A methionine in a loop near the end of the target chain lies where the heavy chain (HC) and light chain (LC) of an antibody Fv meet. The target is a DUF4406 domain-containing protein from Bacillota.

Target sequence: MKVYLAGKITGDPNYREKFAAAVKKLEERAGVTVISPAVTPEGLKKADYMRICFAMLESADAAVFLPDWEDSPGAQLEKHWCEYVGKKMVFLMEGAE

Starting Fv: VH: EVQLVQSGAEVKKPGSSVKVSCKASGYTFTDYAMHWVRQAPGQGLEWIGEIEPLLEIAKYNQKFKDRATLTVDKSTSTAYMELSSLRSEDTAVYYCARLLVGINYYVLDVWGQGTLVTVSS VL: DIQMTQSPSSVSASVGDRVTITCKASQSVYDYLAWYQQKPGKSPKLLIYKGNNRASGVPSRFSDSGSGTDFTLTISSLQPEDFATYFCQQSRRQLWTFGGGTKVEIK

Structure prediction before any mutation:
């Protein structure tokens, strides 16, 4: 099963570490392959970034939303798109500490 | 009609385990996370944990992390909560509840009828 | 963590009365608060979330107001079926904290 990660990148100086940790945790599950937008080059225009991320999203069987997705305009667009086309969505919960 | 139907009441001795079931109907089981909440007699609501049924990812309130186990059976659209090493203070009604997610809200929109677990010697 | 404090712990009222219940958060939850109703022997039931979104089948006499840290549930004209315990819950960012509850009793 292929899953796309949606979450805050712009404005998060630690996004690479955040996404890498989520990838590691999800891939511990058998048969799960993660498509991460964190590999996208820096310095792209927002529209180019979103075109690339939508292609990644469409290649996945499900979208997995990190707990901070609500702070990301791009992730909010991806949620709306999933609702419109009927793509399965999973919402991860932050740790209870 | 969306429904969550839980297993029947149980009487348990201290030190034993209980496993409560929650069968979902009227919706696609893997589209929504399932929460477990308990209520001791005369008390408020206490969150136990969440299980995400598509990826089978569970998360626990730290208080219960060592004793609670959340699982699902996708083929029967059923969620399970197991609590081990039971004590008298675990006497409560145990609820399953479905998570509804939107922008800036996470709410429990459908609840099971509850399962009374009584722990007595 | 965000603590939720409800007041009063109970209220006695007559059918037709306006009833208000308050919920205070220890930190701002903006305007994202959910309310649940629980009748004796029954499971909780979602009433209202995110600024007057009423759950399916909830009558229009139920409304909420407030933002930040102070929130109010209002029953504009109390009906016999409204005698229950009401719980608030913060619904921001998956932080699961319930208020202690407010019991609405018939006078």
């Amino acid at each position: 099963m292929k899953v796309y990660l949606a979450g805050k990148i712009t404005g998060d100086p630690n996004y690479r570490e955040k996404f890498a940790a989520a990838v590691k945790k999800l891939e511990e599950r058998a048969g799960v392959t993660v498509i991460s937008p964190a590999v996208t080059p820096e310095g792209l225009k927002k529209a180019d970034y979103m075109r690339i991320c939508f292609a990644m999203l469409e290649s996945a069987d499900a979208a997995v939303f990190l707990p901070d997705w609500e702070d990301s305009p791009g992730a909010q667009l991806e949620k709306h798109w999933c609702e419109y086309v009927g793509k399965k969505m999973v919402f991860l919960m932050e740790g209870a500490e | 009609e969306v429904q969550l139907v839980q297993s029947g009441a149980e009487v348990k001795k201290p030190g034993s385990s209980v496993k409560v079931s929650c069968k979902a109907s009227g919706y696609t089981f893997t589209d929504y996370a399932m929460h477990w909440v308990r209520q001791a007699p005369g008390q408020g609501l206490e969150w136990i944990g969440e299980i995400e049924p598509l990826l089978e990812i569970a998360k626990y309130n730290q208080k219960f992390k060592d004793r609670a186990t959340l699982t699902v059976d996708k083929s029967t659209s059923t969620a399970y909560m197991e609590l081990s090493s039971l004590r008298s203070e675990d006497t409560a009604v145990y609820y399953c509840a479905r998570l509804l997610v939107g922008i800036n809200y996470y709410v429990l929109d459908v609840w099971g009828q509850g399962t009374l677990v009584t722990v007595s010697s | 963590d965000i603590q939720m404090t409800q007041s009063p712990s109970s209220v006695s009222a007559s059918v037709g009365d306006r009833v208000t219940i308050t919920c205070k958060a220890s930190q701002s939850v903006y305007d994202y608060l959910a309310w649940y109703q629980q009748k004796p022997g029954k499971s909780p039931k979602l009433l209202i979330y995110k600024g007057n979104n009423r759950a399916s089948g909830v009558p229009s006499r139920f409304s909420d107001s407030g933002s930040g840290t102070d929130f109010t549930l209002t029953i504009s004209s109390l009906q016999p079926e409204d005698f229950a315990t009401y719980f608030c819950q913060q619904s921001r960012r998956q932080l699961w904290t319930f208020g202690g509850g407010t019991k609405v009793e018939i006078k």

Nothing here is measured: the structures are predictions, and every binding outcome is inferred from them. Numbering runs sequentially along each chain, and residues without HC or LC belong to the target.

That methionine, M93, touches HC W47, E50 and K59, and LC Q94 and W96. HC CDR2 covers M1, V90 and L92, HC CDR3 reaches W69, E70 and F91, and HC CDR1 engages K88. Each round makes substitutions in the template, the best design so far.

Should we expect HC K to Y at position 59, with LC Q to V at position 94, to change binding? No, predicted binding stays about the same, and the template stands. The tyrosine hydrogen-bonds to the backbone of M93 instead of E94, and the valine keeps contact with M93. A salt bridge from LC R93 to D71 disappears at no evident net cost.

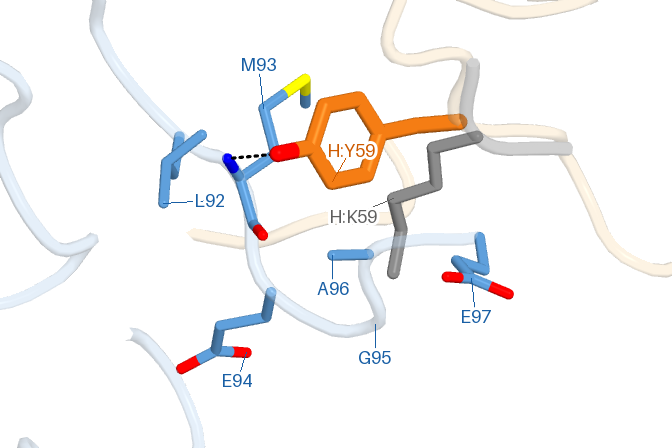
HC K to Y at position 59 beside L92, M93 and E94, with the old side chain gray, the new one orange and target residues blue. Here and below, any dashes link polar atoms that lie close in one sampled model; the text counts only contacts that most of the models share.

How does predicted affinity respond to HC L to D at position 54 and LC W to I at position 96? It holds steady, and neither is kept. The aspartate gives up V90 but forms a salt bridge with K88, while the isoleucine loses M93. The pose shifts, and K88 pairs with HC E52 instead of HC D31, so new charge pairs may offset lost packing.

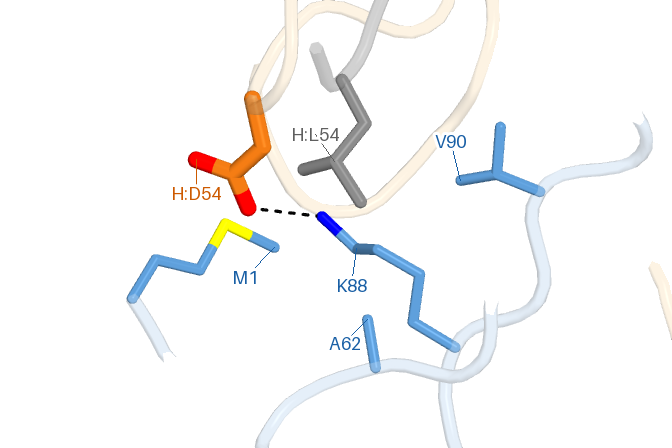
HC L to D at position 54, with M1, K88 and V90.

Do HC E to K at position 52, V to Y at position 101 and Y to A at position 105 compromise binding? Yes, predicted binding is far worse, and the template stays. The original residues touch V90, F91 and, faintly, E70, respectively. The variant cannot be placed reliably, so its contacts offer no explanation.

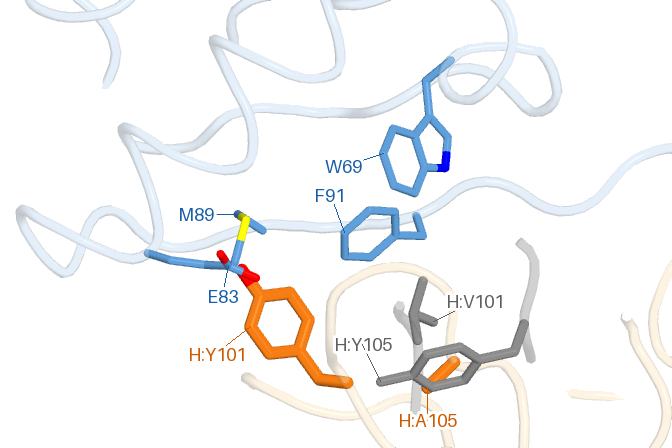
HC V to Y at position 101 and Y to A at position 105, overlaid on the template's pose near W69, M89 and F91.

Is HC E to D at position 52, with Y to H at position 106, a neutral change? No, it is predicted to be detrimental and is dropped. In the template, HC E52 rests against V90 and HC Y106 hydrogen-bonds to W69. Shorter side chains may fail to reach, though there is no dependable pose to confirm it.

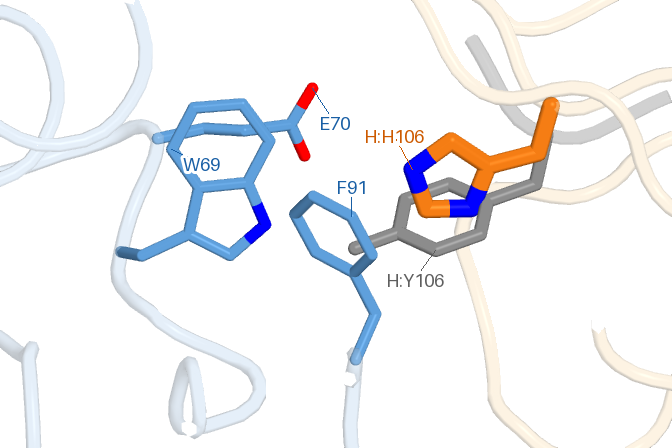
HC Y to H at position 106, overlaid on the template's pose near W69, E70 and F91.

Does HC I to V at position 57 undermine what the template does well? Yes, predicted binding weakens, so the isoleucine stays. It lies against R29 and L92, and removing a methyl group plausibly loosens that fit, although the variant's placement is uncertain.

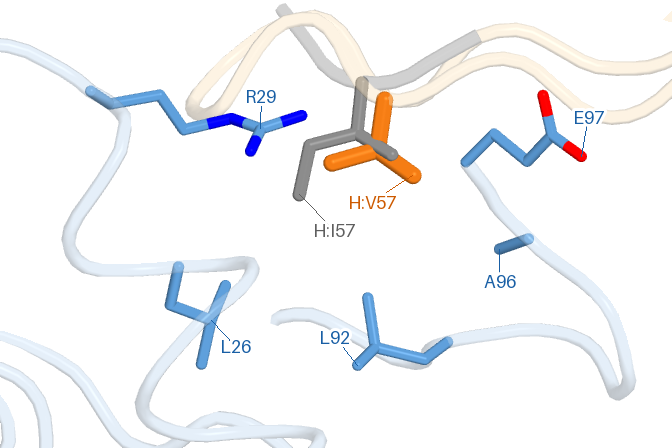
HC I to V at position 57, with L26, R29 and L92.

Should we expect HC E to Y at position 52 and I to A at position 103 to leave binding intact, or change it? The prediction is a change for the worse, and both are discarded. The template's residues contact V90 and W69, respectively. Alanine offers less surface to a tryptophan ring, but the pose is unresolved and either substitution could be responsible.

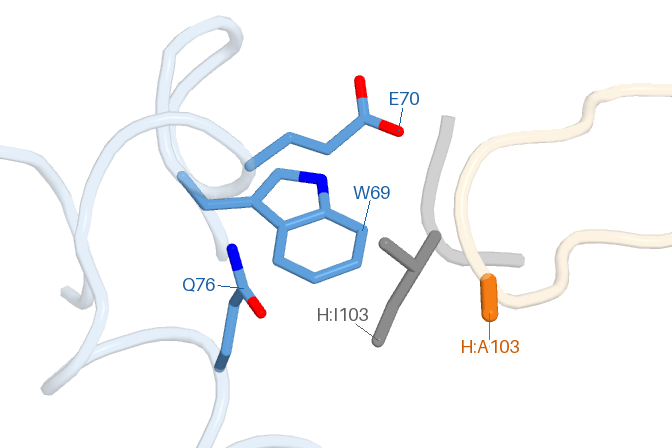
HC I to A at position 103, overlaid on the template's pose near W69, E70 and Q76.

What happens to predicted affinity with HC V to L at position 101, HC G to D at position 102 and LC R to S at position 92? It falls sharply, and the template stands. HC V101 sits against F91, HC G102 skims W69, E70 and K79, and LC R92 grazes D71. Crowding or repulsion from E70 is conceivable, but no trustworthy pose emerges.

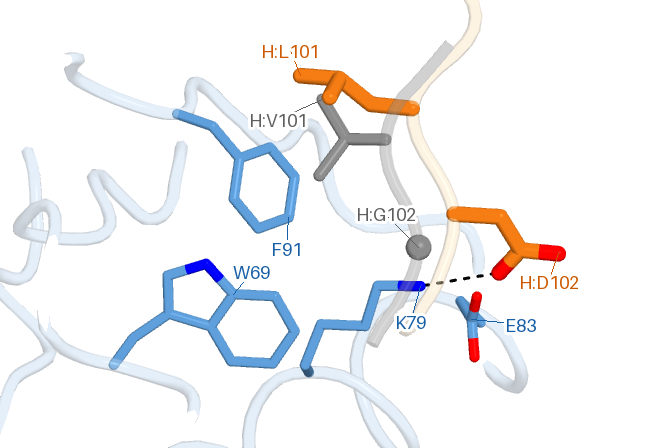
HC V to L at position 101 and G to D at position 102, with W69, K79 and F91.

Does HC A to Y at position 58 compromise binding? No, it is a predicted improvement and becomes the template. The alanine makes no lasting contact, whereas the tyrosine lies against E97 and their backbones share a hydrogen bond. The ring may help settle the target's tail. Nearby, HC L55 gains V3 and HC I57 loses R29.

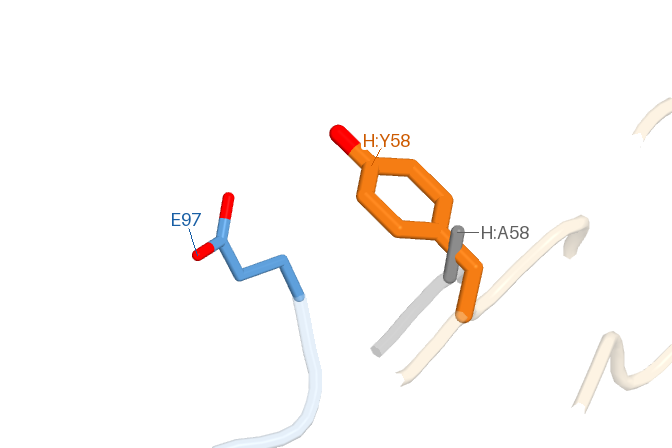
HC A to Y at position 58, with E97.

Is HC Y to A at position 58, with N to P at position 104, neutral for binding? No, it is predicted to be very detrimental, and the template stays. The alanine keeps the backbone bond to E97 but loses the packing. Proline, which lacks an amide hydrogen and restricts loop shape, loses the backbone bond to E70. Undoing the previous gain probably explains part of the fall, and a constrained loop may add to it.

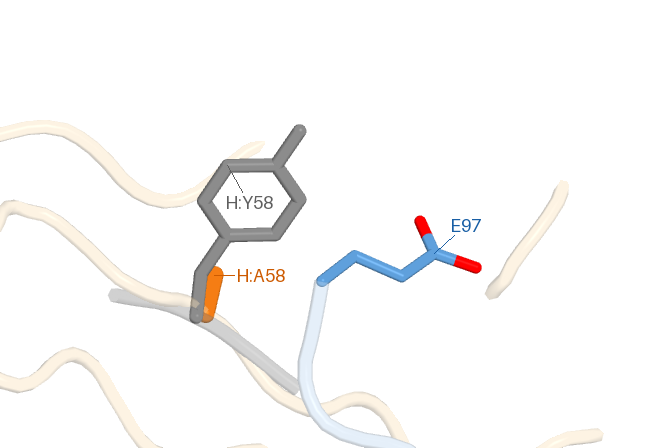
HC Y to A at position 58, with E97.

Do HC V to Y at position 101 and LC Q to N at position 94 undermine the template? Yes, predicted binding drops steeply, and neither is kept. The tyrosine retains F91 and reaches M89, but loses the valine's backbone hydrogen bond to K79. The asparagine keeps E94 and loses M93. Contacts from HC L54 to V90, HC I57 to A96 and HC I103 to W69 also vanish, suggesting a disturbance across the interface.

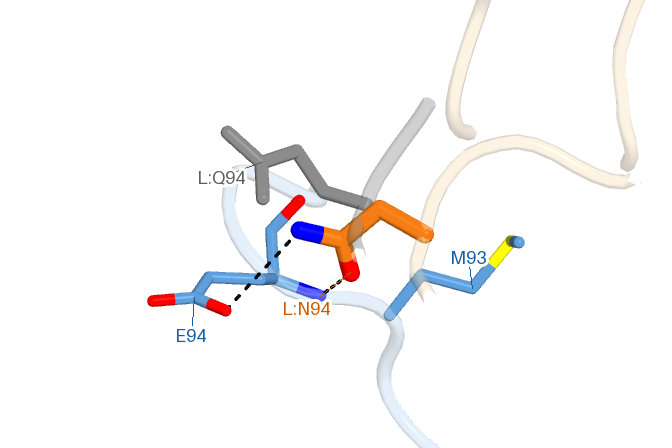
LC Q to N at position 94, with M93 and E94.

Should we expect HC L to W at position 55 and LC Q to F at position 94 to change binding? Yes, it is predicted to become far worse, so the template stands. HC L55 nestles among M1, V3 and V90, and LC Q94 meets M93 and E94. The rings may be too bulky, though without a reliable pose this is conjecture.

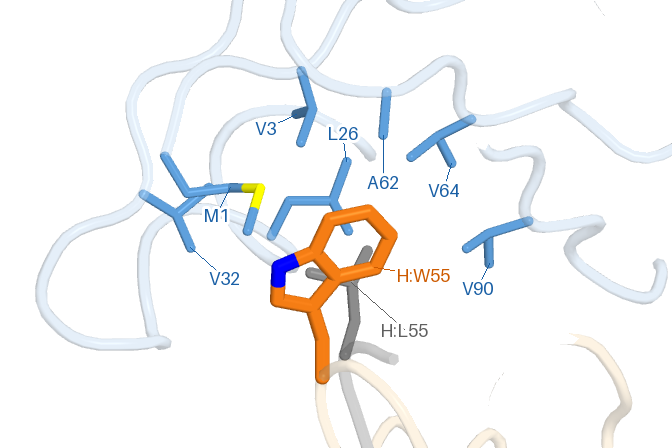
HC L to W at position 55, with M1, V3 and V90.

How does predicted affinity change with HC E to M at position 50, L to D at position 54 and L to H at position 55? It falls a long way, and all are dropped. The glutamate contacts M93, and the leucines cover the hydrophobic patch of M1, V3 and V90. The variant has no clear placement. The aspartate is tolerated in the second round, so suspicion leans toward its new companions or the loss of both leucines together.

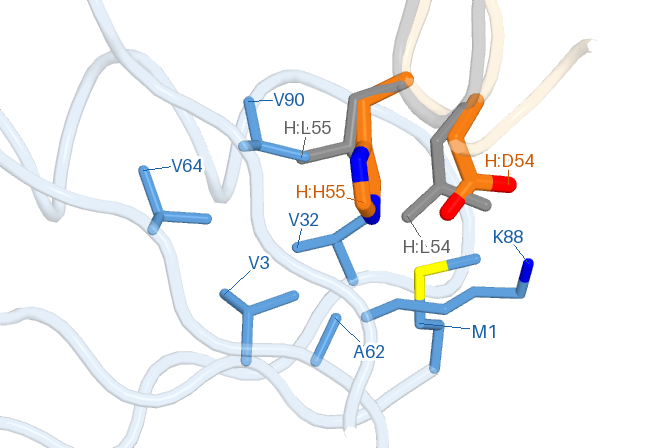
HC L to D at position 54 and L to H at position 55, overlaid on the template's pose near M1, V3, K88 and V90.

Do LC Y to R at position 32 and R to H at position 93 compromise binding? No, they improve predicted binding, and both enter the template. At LC position 32, a salt bridge with E70 replaces the tyrosine's hydrogen bond and packing. The histidine gives up only a faint contact with E94, and HC V101 gains W69. The charge pair is the likeliest contributor, but it is not tested alone.

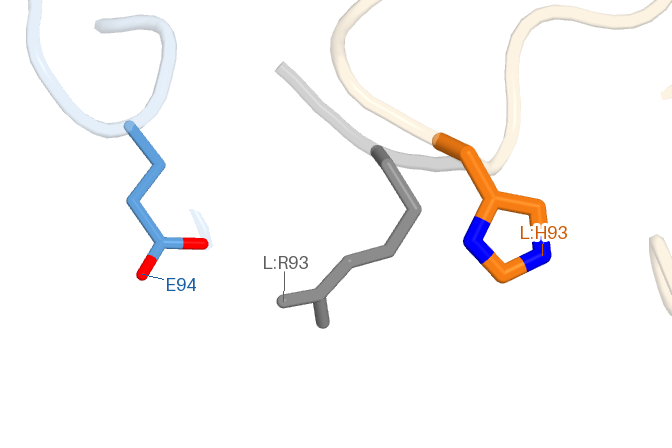
LC R to H at position 93, with E94.

Is it neutral to combine HC E to N at position 52, HC N to G at position 104 and LC Q to P at position 94? No, it is predicted to be beneficial, and all three join the template. The asparagine still meets V90, the glycine keeps the backbone bond to E70, and the proline brushes E94 much as the glutamine does. HC V101 loses W69 again. These contacts do not explain the gain.

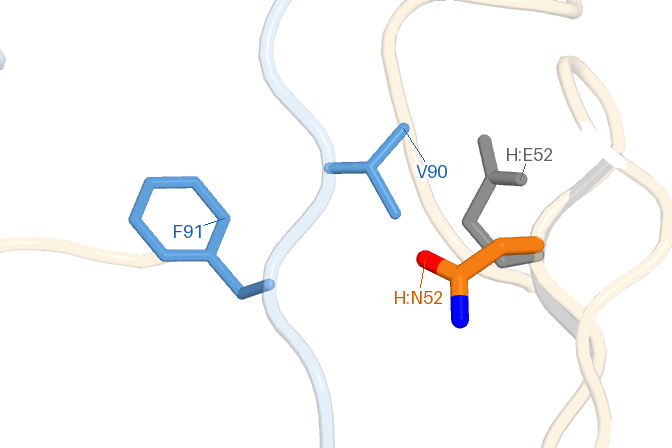
HC E to N at position 52, with V90 and F91.

Does HC L to T at position 55 undermine the template? Yes, predicted binding is far weaker, and the leucine stays. The threonine touches V90 but loses V3 and the backbone hydrogen bond to R29, while HC I57 picks up L26. A short, polar side chain probably fills this hydrophobic spot poorly.

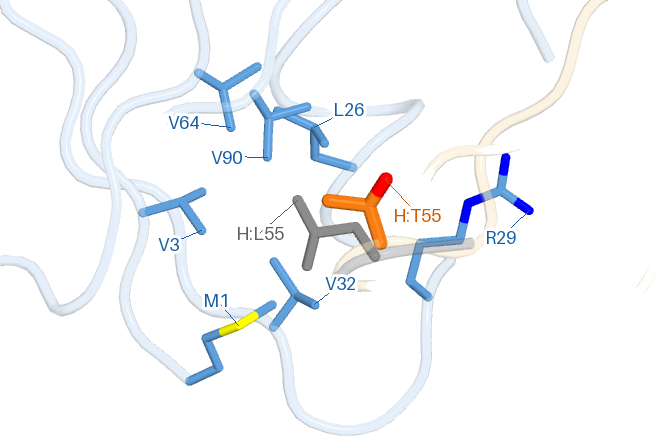
HC L to T at position 55, with V3, R29 and V90.

Should we expect HC G to K at position 104 to leave binding intact, or change it? It leaves predicted binding intact, and the template keeps its glycine. The backbone bond to E70 gives way to a glancing contact, with no salt bridge despite the opposite charges. That bond therefore seems dispensable, so any harm from proline here more likely involves loop shape.

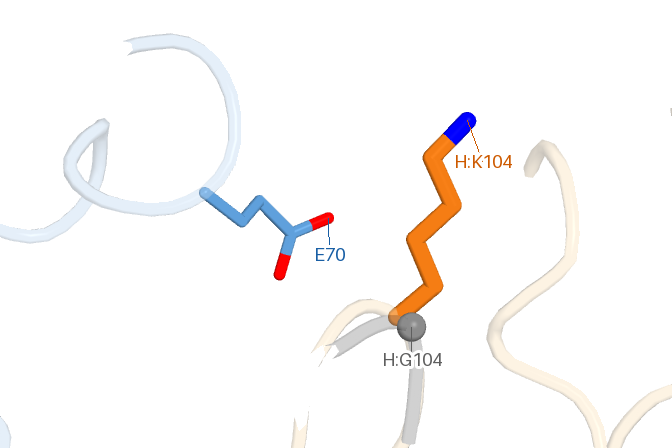
HC G to K at position 104, with E70.

What do HC V to F at position 101 and G to K at position 102 do to predicted affinity? It falls heavily, and both are discarded. The phenylalanine contacts W69, K79 and F91 but loses the backbone bond to K79, which the lysine only grazes. HC I103 loses W69 and Q76, and HC Y106 loses its hydrogen bond to W69. Despite gains elsewhere, the added bulk appears to displace useful neighbors.

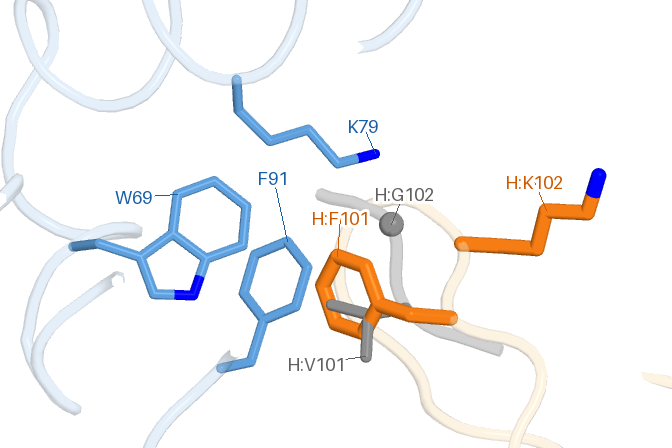
HC V to F at position 101 and G to K at position 102, with W69, K79 and F91.

Do HC N to L at position 52, Y to A at position 58 and I to Y at position 103 compromise binding? Yes, the predicted loss is large, and the template stands. The leucine keeps V90, and the new tyrosine adds hydrogen bonds to the backbone of Q76 and H80. However, the alanine releases E97, HC L55 loses V3 and HC I57 loses L92. A loosened HC CDR2 may outweigh the new bonds.

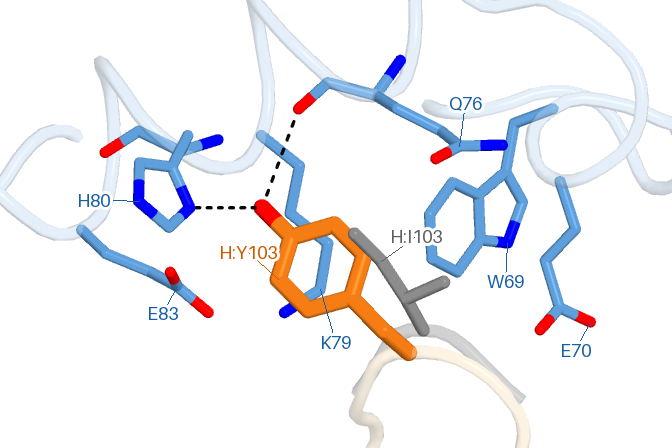
HC I to Y at position 103, with W69, Q76, K79 and H80.

The best design overall comes from round fourteen and is predicted to bind far better than the start, with a confidently modelled interface. Its new residues are HC N52, Y58 and G104, and LC R32, H93 and P94.

Final Fv: VH: EVQLVQSGAEVKKPGSSVKVSCKASGYTFTDYAMHWVRQAPGQGLEWIGEINPLLEIYKYNQKFKDRATLTVDKSTSTAYMELSSLRSEDTAVYYCARLLVGIGYYVLDVWGQGTLVTVSS VL: DIQMTQSPSSVSASVGDRVTITCKASQSVYDRLAWYQQKPGKSPKLLIYKGNNRASGVPSRFSDSGSGTDFTLTISSLQPEDFATYFCQQSRHPLWTFGGGTKVEIK

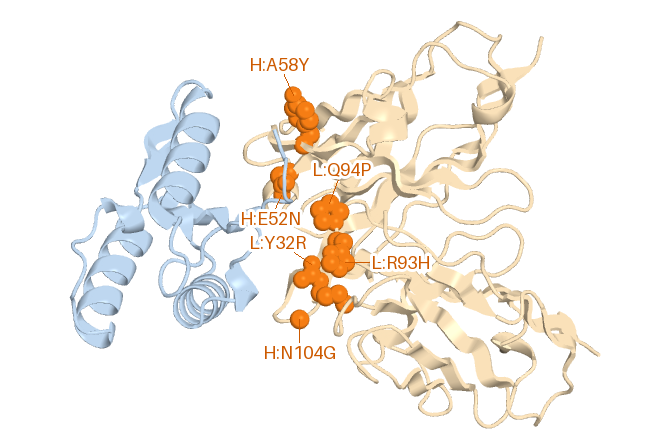
The final complex, with the target pale blue, the binder pale orange and side chains that differ from the start as orange spheres.

Against this target, the predictions favor aliphatic side chains over V3, V90 and L92, especially HC L55 and I57, where single substitutions to smaller residues do harm. They favor tyrosine at HC position 58 against E97, the only gain traced to one substitution. Around M93, the best design retains HC W47, E50 and K59 and LC W96, though some replacement is tolerated there.

In HC CDR3, they favor a compact valine at position 101 against F91, isoleucine at 103 against W69, Q76 and H80, and tyrosine at 106 bonding to W69, although this evidence comes from combined substitutions. Complementary charges complete the interface, with HC D31 at K88 and LC R32 at E70.

The predictions disfavor every variant that enlarges HC position 101, replaces HC G102, puts proline at HC position 104, or puts a polar or aromatic residue at HC position 55. They also caution against new contacts that come at the expense of the packing already in place.